An arginine on one of the target's helices sits at the center of this binding site, within reach of both antibody chains. It belongs to a YlxR family protein from Candidatus Stercoripulliclostridium, and it is surrounded by lysines, other arginines and a small nonpolar patch. The binder is an antibody Fv, made of a heavy and a light variable domain. All the structures and binding effects described here come from computation, and none has been measured in a laboratory.

Target sequence: MYTPERMCAVCRKRLPKEKLLRIAVNSDGVRVDFSGKLQGRGAYLCKDSACIDKCIKKRMLERILKTEVPSQIYETLQSVRNGQEKAE

Starting antibody: VH: QVQLKESGPGLVAPSQSLSITCTVSGFSLTSDNVNWIRQPPGKGLEWLGMIFLAGSTDYNSALKSRLSITKDNSKSQVFLKMNSLQTDDTARYYCARDNDGDNAPFGLAYWGQGTLVTVSA VL: DIQMTQTTSSLSASLGDRVTISCRASHDIYNSLNWYQQKPDGTLKLLIYYTDNLQSGVPSRFSGSGSGTDYSLTISNLEQEDVATYFCQQDFDFPETFGGGTKLEIK

Structure prediction before any mutation:
């Protein structure tokens, strides 16, 4: 079965969407979508530490999503990035 | 149609403050970021800073102590203020918006025509 | 800060030529490199974003390439309207910085 691809908003690489981290925007606000099932529009990032690090340092999500992004979203991304390093 | 237009004082004396207004149309300041760039005569481009759609800012560290970027979303205006002007602050000042849709944040896709500010006694 | 260097400050070429403008970053910028055209009247236009993506409305004779610290803009089949100054710019890190520019003239 072929899975849809999405483009990483940071490095522009195309991957199957399950291999990407999704950030969703809906009426409840901005959330990191670990399930892939949250409603609303979304942006996708490689789970690679380089993409996450750039996204955080450049505060890219506001520009990508065209909406306010609470600092807690970037803190969640930092936690994902730290988990990637530990899981090597 | 996305448009940006800078309006500034033209001539300013040294030690005074600069105020430039960027008036935008064709997009909302609540959904897009705006950047400020300057170009001294015969020289290259220098990024001054930006204001994010939510109102936070980031500044060129070399100029941060003298810069303030603010906006009024309801008036579609972004404001650049620079204190303690010197003659080497003479430049054309531009405002610019980030690229569209999935191309954001890559590149400054929409530019004003720029306004010349001369700092001279 | 990341420094952007365009070692060729001016370039003279003939109509129909293929020209290449180089840009070098002081640090790896991971393809976060954009190209701008500034016409003699001061008007600025985005040509290429993220190394090699052609901005909408820009003629296909413009193309970009590169990686790491070394990037290039190529103009094929040079036309009179291409008389301008070309700037590279990195948006990998703050502050976003520009190269010094390459002025292109038609002889």
């Amino acid at each position: 079965m072929y899975t849809p691809e999405r483009m990483c908003a940071v490095c522009r690489k195309r991957l199957p969407k399950e291999k990407l981290l999704r950030i969703a925007v809906n009426s409840d606000g901005v959330r990191v979508d670990f399930s892939g099932k949250l409603q609303g529009r979304g942006a996708y990032l490689c789970k690679d530490s380089a993409c996450i690090d750039k996204c955080i340092k450049k505060r890219m999500l506001e520009r990508i999503l065209k909406t306010e992004v609470p600092s807690q979203i970037y803190e969640t991304l930092q936690s994902v990035r730290n988990g990637q390093e530990k899981a090597e | 149609q996305v448009q940006l237009k800078e309006s500034g004082p033209g001539l300013v004396a040294p030690s005074q403050s600069l105020s430039i207004t960027c008036t935008v149309s064709g997009f909302s300041l609540t959904s897009d970021n705006v950047n400020w760039i300057r170009q001294p005569p015969g020289k290259g481009l220098e990024w001054l800073g930006m204001i994010f759609l939510a109102g936070s800012t980031d500044y060129n560290s070399a100029l941060k102590s003298r810069l303030s970027i603010t906006k009024d979303n309801s008036k579609s205006q972004v404001f650049l203020k620079m204190n303690s002007l010197q003659t080497d602050d003479t430049a054309r000042y531009y405002c610019a918006r980030d690229n569209d849709g999935d191309n954001a944040p890559f590149g400054l896709a929409y530019w004003g025509q720029g306004t010349l500010v001369t700092v001279s006694a | 800060d990341i420094q952007m260097t365009q070692t060729t400050s001016s370039l003279s070429a003939s109509l129909g030529d293929r020209v290449t403008i180089s840009c070098r970053a002081s640090h790896d910028i991971y393809n976060s490199l954009n190209w701008y055209q500034q016409k003699p009247d001061g008007t600025l236009k985005l040509l290429i974003y993220y190394t090699d993506n052609l901005q909408s409305g820009v003629p296909s004779r413009f193309s970009g390439s590169g990686s790491g610290t070394d990037y290039s803009l190529t103009i094929s089949n040079l036309e009179q309207e291409d008389v301008a100054t070309y700037f590279c710019q990195q948006d990998f890190d703050f502050p976003e910085t520009f190269g010094g520019g390459t002025k292109l003239e038609i002889k």

Residues are numbered sequentially along each chain, without an antibody numbering scheme. The central arginine is the target's Arg63, which starts out in salt bridges with heavy Asp98 and light Glu96. Each variant is built on the best design so far, called the parent sequence, and compared with it.

The first variant has threonine in place of heavy Ser31 and glycine in place of light Phe94. It is predicted to bind much more weakly. In the parent sequence, Ser31 only grazes the target's Lys66, while Phe94 lies against the target's Lys58. The variant cannot be placed reliably on the target, so its contacts are unknown. Losing an aromatic ring that covers the lysine's hydrocarbon stem is a plausible cause, but the two mutations cannot be separated. Neither is kept.

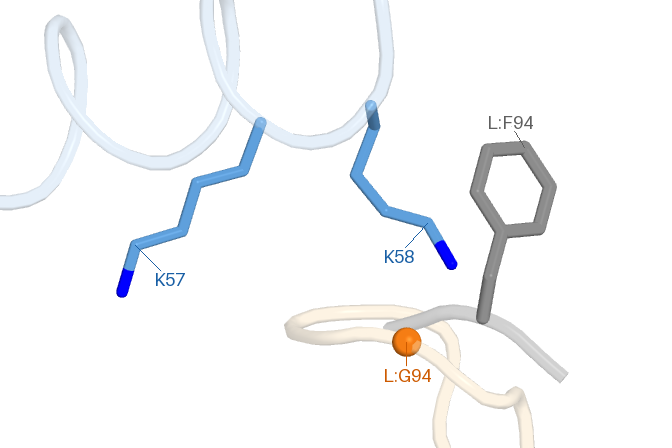
Glycine in place of light Phe94 near target Lys57 and Lys58, with the old side chain in gray, the new residue in orange and the target in blue. Throughout, dashed lines are the polar contacts of just the one model drawn; the text follows the consensus of the predictions, so the two can differ.

With asparagine in place of heavy Asp98 and glycine in place of light Asp91, predicted affinity falls sharply. Asp98 pairs with the target's Arg63, and Asp91 makes a backbone hydrogen bond to the target's Lys58. No dependable complex emerges for the variant, which is dropped. It removes two negative charges beside a positive surface, and glycine may also loosen the light chain's third binding loop, CDR-L3.

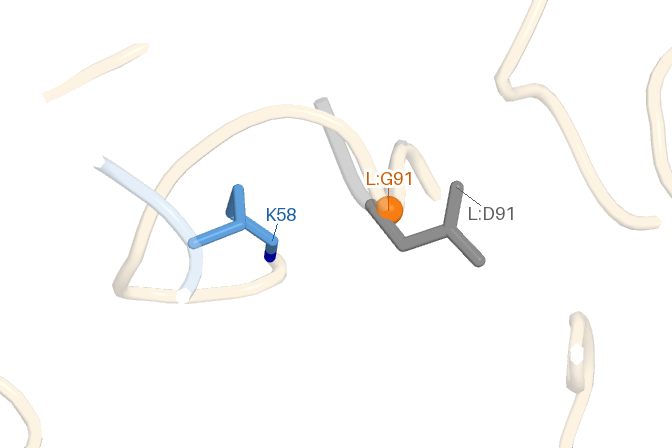
Glycine in place of light Asp91 beside target Lys58, with the variant overlaid on the parent sequence's pose.

Tyrosine in place of heavy Met50 sends computed binding far down. The methionine, in CDR-H2, rests against the target's Arg63, whereas the tyrosine version finds no convincing fit. A flexible side chain can bend around an arginine, and a broad, rigid ring probably crowds that space. Methionine stays.

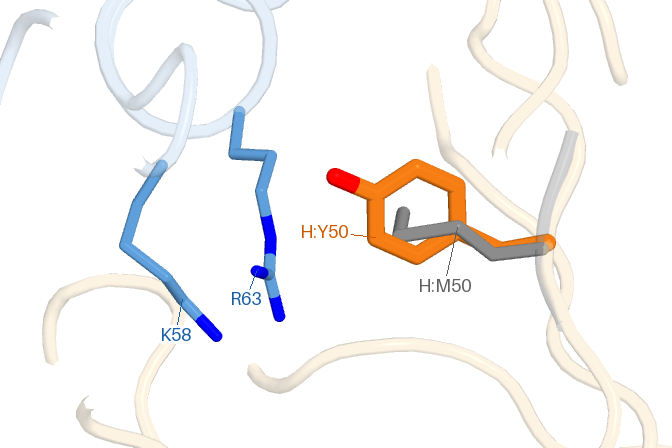
Tyrosine in place of heavy Met50, superimposed on the parent sequence's pose with target Lys58 and Arg63.

Next come lysine in place of heavy Leu53 and glutamate in place of heavy Gly101. The modelled interface deteriorates severely. Leu53 leans on the target's Lys66 and Thr67, and Gly101 just brushes that same lysine. Putting a positive charge next to Lys66 could be repulsive, but with two mutations and no trustworthy structure, this remains an inference. Both are discarded.

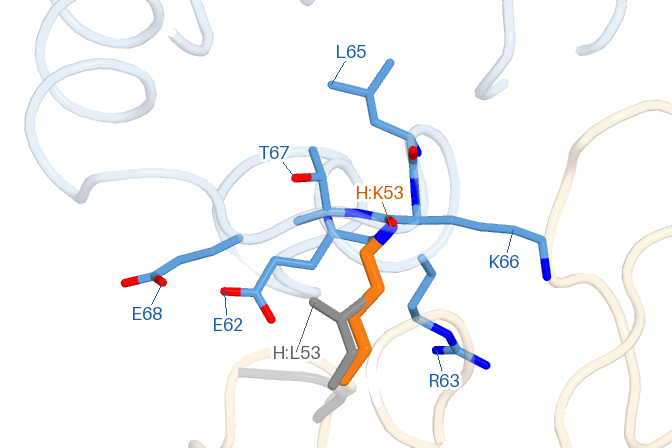
Lysine in place of heavy Leu53, overlaid on the parent sequence's pose near target Glu62, Arg63, Lys66, Thr67 and Glu68.

A variant with leucine in place of heavy Pro105 is predicted to bind far more weakly. The proline, in CDR-H3, nestles against the target's Met60 and Arg63, and how the leucine version would sit is unresolved. Both residues are nonpolar, which suggests that proline's compact shape or its restraint on the backbone is what counts. The parent sequence stands.

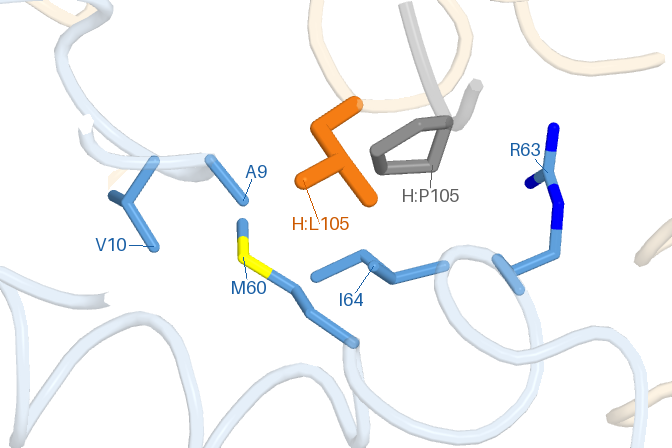
Leucine in place of heavy Pro105, among target Ala9, Val10, Met60, Arg63 and Ile64.

With aspartate in place of heavy Phe106 and arginine in place of light Asp91, computed binding goes down steeply. Phe106 covers the target's Ala9, Val10 and Arg12, while Asp91 lies by the target's Lys58. The variant yields no reliable arrangement and is set aside. Either mutation could be responsible, since one brings a charge to a largely nonpolar patch and the other brings a positive group toward a lysine.

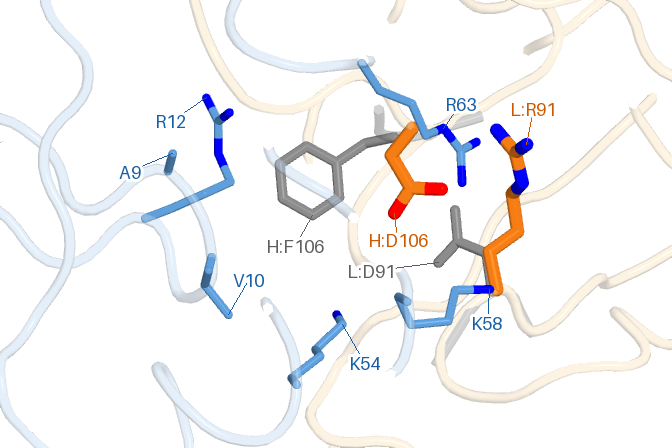
Aspartate in place of heavy Phe106 and arginine in place of light Asp91, laid over the parent sequence's pose with target Ala9, Val10, Arg12, Lys54, Lys58 and Arg63.

Asparagine in place of heavy Asp32 leaves predicted affinity about the same. The salt bridge to the target's Lys66 disappears, the asparagine only skims Arg63, and the antibody shifts. Heavy Leu53 moves from the target's Lys66 and Thr67 to Arg63, which heavy Met50 releases. Heavy Phe52 reaches the target's Lys58, and heavy Asn103 gains a backbone hydrogen bond to its Arg12. These gains may offset the losses, but the mutation is not kept.

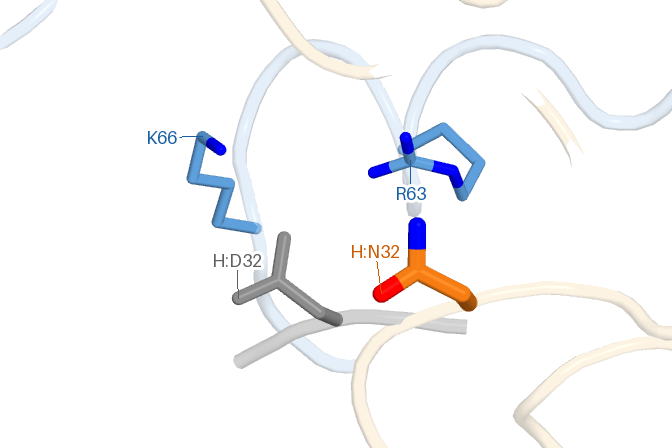
Asparagine in place of heavy Asp32, with target Arg63 and Lys66.

With aspartate in place of heavy Asn33, the antibody is predicted to bind more tightly. The asparagine, in CDR-H1, hardly meets the target's Arg63, while the aspartate lies against it and forms a salt bridge. Heavy Pro105 also picks up the target's Ile64, although heavy Met50 and light Glu96 lose their hold on Arg63. Adding a complementary charge with almost no change in shape is the likely benefit. This variant becomes the parent sequence.

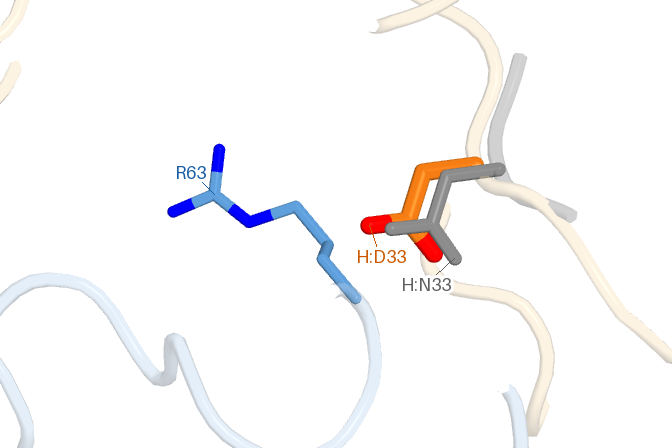
Aspartate in place of heavy Asn33, next to target Arg63.

The next variant carries glutamate in place of heavy Asp58 and serine in place of heavy Asp98. Predicted affinity rises. Asp58 has no stable contact, but glutamate, one carbon longer, lies along the target's Arg59 and forms a salt bridge with it. Neighboring heavy Thr57 adds a backbone hydrogen bond to the same arginine. Ser98 gives up the salt bridge to the target's Arg63, perhaps affordable now that heavy Asp33 is there. The Arg59 contacts offer an explanation, though neither mutation is tested alone. Both enter the parent sequence.

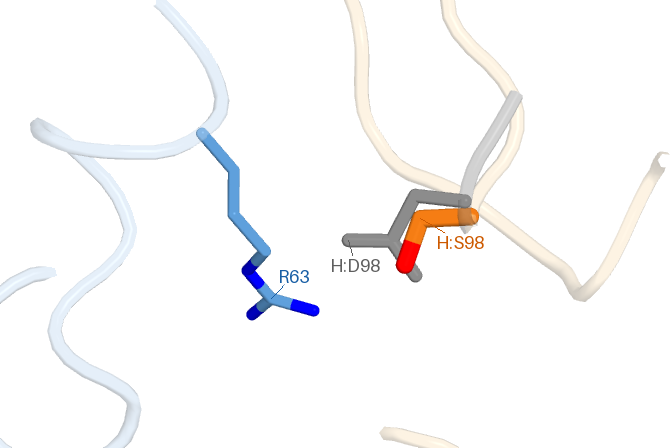
Serine in place of heavy Asp98, near target Arg63.

Histidine in place of heavy Asp32, together with tryptophan in place of light Phe92, leaves computed binding essentially level. His32 still touches the target's Lys66 but forms no salt bridge. Trp92 keeps the contacts with the target's Lys54 and Lys57, extends to its Ala50 and adds a backbone hydrogen bond to Lys57. Broader contact may balance the lost charge pair, although other contacts rearrange too. Neither mutation is carried forward.

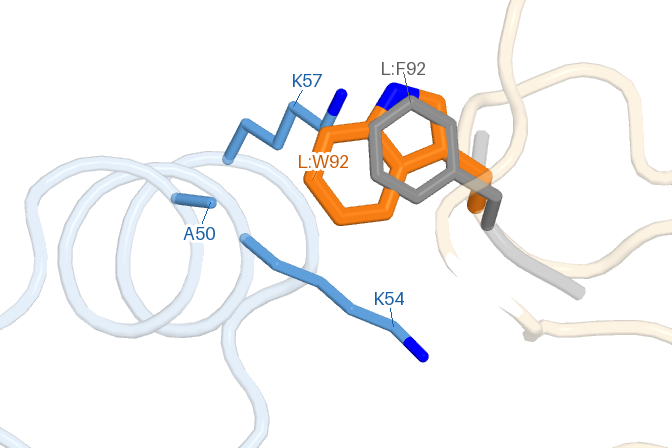
Tryptophan in place of light Phe92, with target Ala50, Lys54 and Lys57.

With valine in place of heavy Gly101 and aspartate in place of light Glu96, predicted affinity holds steady. Neither glycine nor valine has a lasting contact at position 101, and the shorter acid at 96 preserves the salt bridge to the target's Lys58. Charge appears to matter more than length there. A few contacts come and go elsewhere, and the parent sequence is retained.

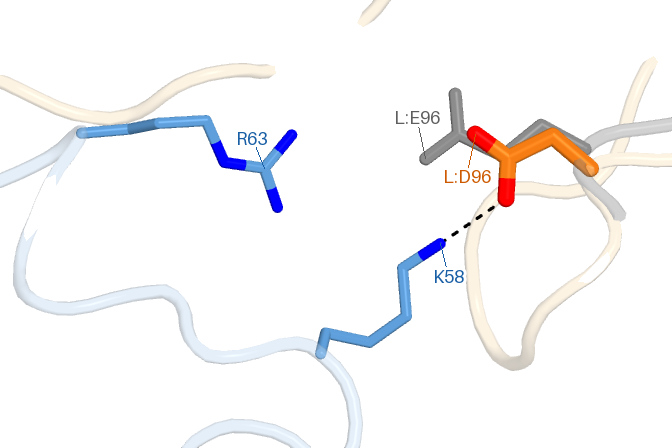
Aspartate in place of light Glu96, with target Lys58 and Arg63.

Leucine in place of heavy Asn103 makes the modelled interface deteriorate. The asparagine only lightly touches the target's Ile64, whereas leucine settles against its Met7 and Ala9. Farther along CDR-H3, however, heavy Pro105 loses the target's Ile64 and heavy Phe106 loses its Met60. The new nonpolar contact may draw the loop away from a more useful position, and the mutation is rejected.

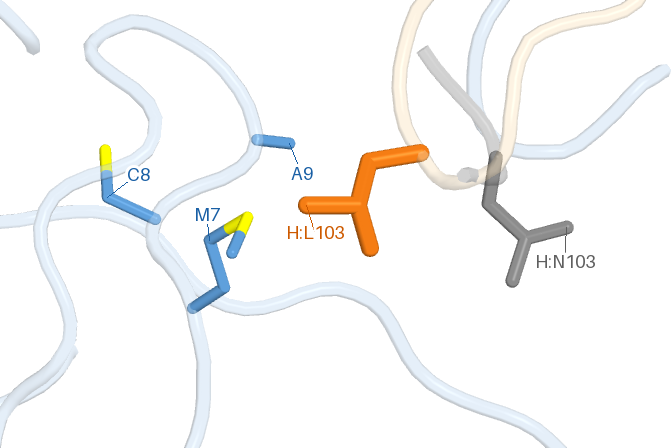
Leucine in place of heavy Asn103, beside target Met7, Cys8 and Ala9.

Tryptophan in place of light Phe92, this time alone, is predicted to bind about as tightly as the parent sequence. The larger ring stays on the target's Lys54, but both it and light Asp93 lose the target's Lys57. Gains elsewhere include a salt bridge from light Glu96 to the target's Arg63. Extra aromatic surface seems to bring no net benefit here, so phenylalanine remains.

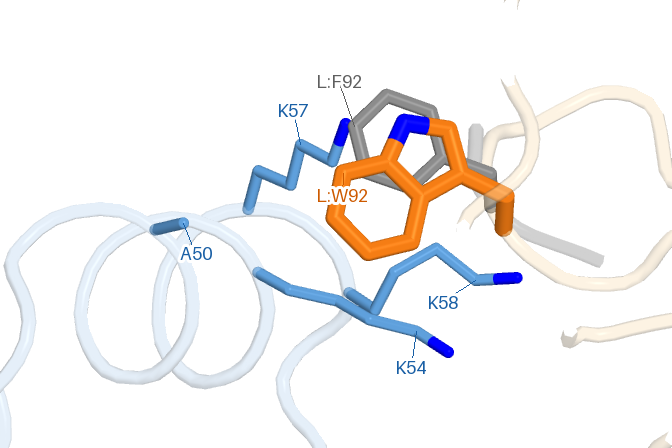
Tryptophan in place of light Phe92, near target Ala50, Lys54, Lys57 and Lys58.

With glycine in place of heavy Ala109, computed binding scarcely moves. Neither residue makes a persistent contact with the target, so the missing methyl group probably has little bearing on the interface. Alanine is kept.

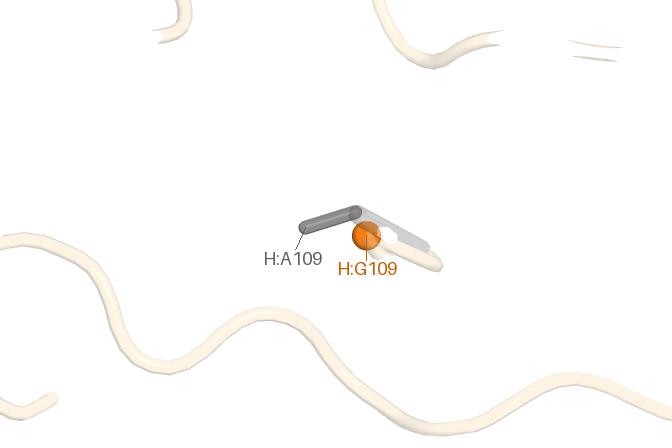
Glycine in place of heavy Ala109, with no target residue close enough to draw.

Glutamate in place of heavy Asp100 leaves the modelled interface about as good as before. The aspartate has only a glancing contact with the target's Lys66, and the longer glutamate finds no regular partner. The target's Arg12 trades a hydrogen bond with light Asn53 for a backbone one with heavy Asp102. A longer acid apparently adds little unless it reaches a positive group, and this one is not adopted.

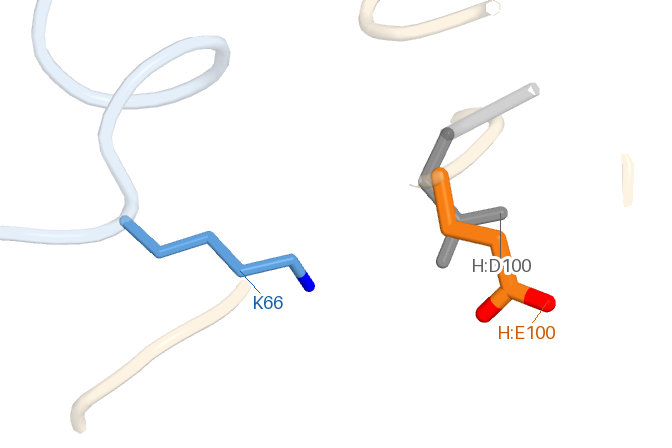
Glutamate in place of heavy Asp100, with target Lys66.

With methionine in place of heavy Phe52, predicted affinity falls a long way. Methionine touches the target's Arg59, as phenylalanine does, but the surrounding network comes apart. Heavy Glu58 loses both its close contact and its salt bridge with Arg59, and heavy Thr57 loses its backbone hydrogen bond. The flat ring probably holds the arginine where these partners can reach it. Phenylalanine stays.

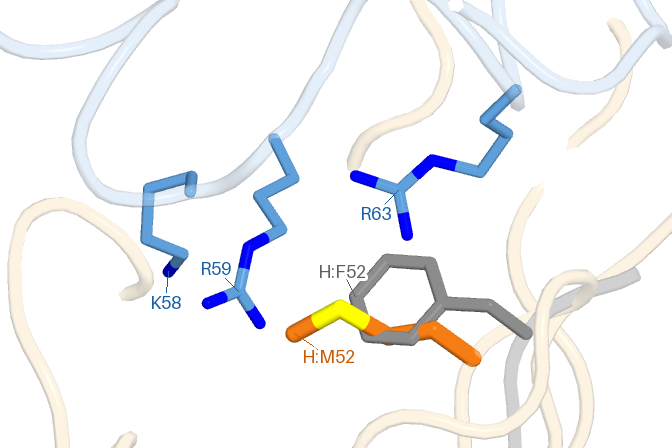
Methionine in place of heavy Phe52, with target Lys58, Arg59 and Arg63.

The best design overall has three heavy chain mutations: aspartate in place of Asn33, glutamate in place of Asp58 and serine in place of Asp98. It is predicted to bind far more tightly than the starting antibody, and its interface is modelled with confidence.

Final antibody: VH: QVQLKESGPGLVAPSQSLSITCTVSGFSLTSDDVNWIRQPPGKGLEWLGMIFLAGSTEYNSALKSRLSITKDNSKSQVFLKMNSLQTDDTARYYCARSNDGDNAPFGLAYWGQGTLVTVSA VL: DIQMTQTTSSLSASLGDRVTISCRASHDIYNSLNWYQQKPDGTLKLLIYYTDNLQSGVPSRFSGSGSGTDYSLTISNLEQEDVATYFCQQDFDFPETFGGGTKLEIK

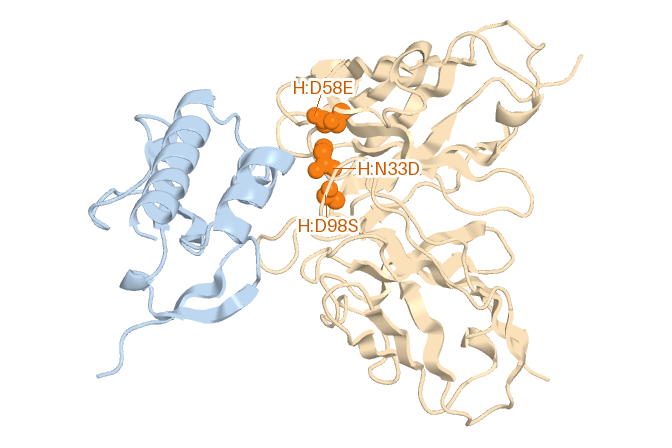
The whole final complex, with the target in pale blue, the antibody in pale orange and the side chains that differ from the start as orange spheres.

Against this target, the predictions favor acids placed within reach of particular positive side chains. Heavy Glu58 pairs with the target's Arg59, heavy Asp102 with its Arg12 and light Glu96 with its Lys58, where aspartate also serves. Heavy Asp33 sits against the target's Arg63, although the final model does not retain their salt bridge. Some charge pairs are dispensable: heavy Asp32 can give up its bridge at little predicted cost, and heavy 98 can be serine when Asp33 and Glu58 are present.

The predictions also favor keeping rings among those charges. Heavy Phe52 supports the target's Arg59, while heavy Pro105 and Phe106 cover the area around its Val10, Met60 and Ile64. Light Tyr50 meets the target's Cys11 and Arg12, and light Phe92 and Phe94 line its Lys54, Lys57 and Lys58, with tryptophan tolerated at 92.

The clearest things to avoid, for predicted binding, are tyrosine at heavy 50, flexible methionine at heavy 52, and leucine at heavy 103 or 105. Paired mutations argue, less directly, for keeping heavy Leu53, heavy Phe106 and light Phe94 nonpolar and for leaving light Asp91 as it is.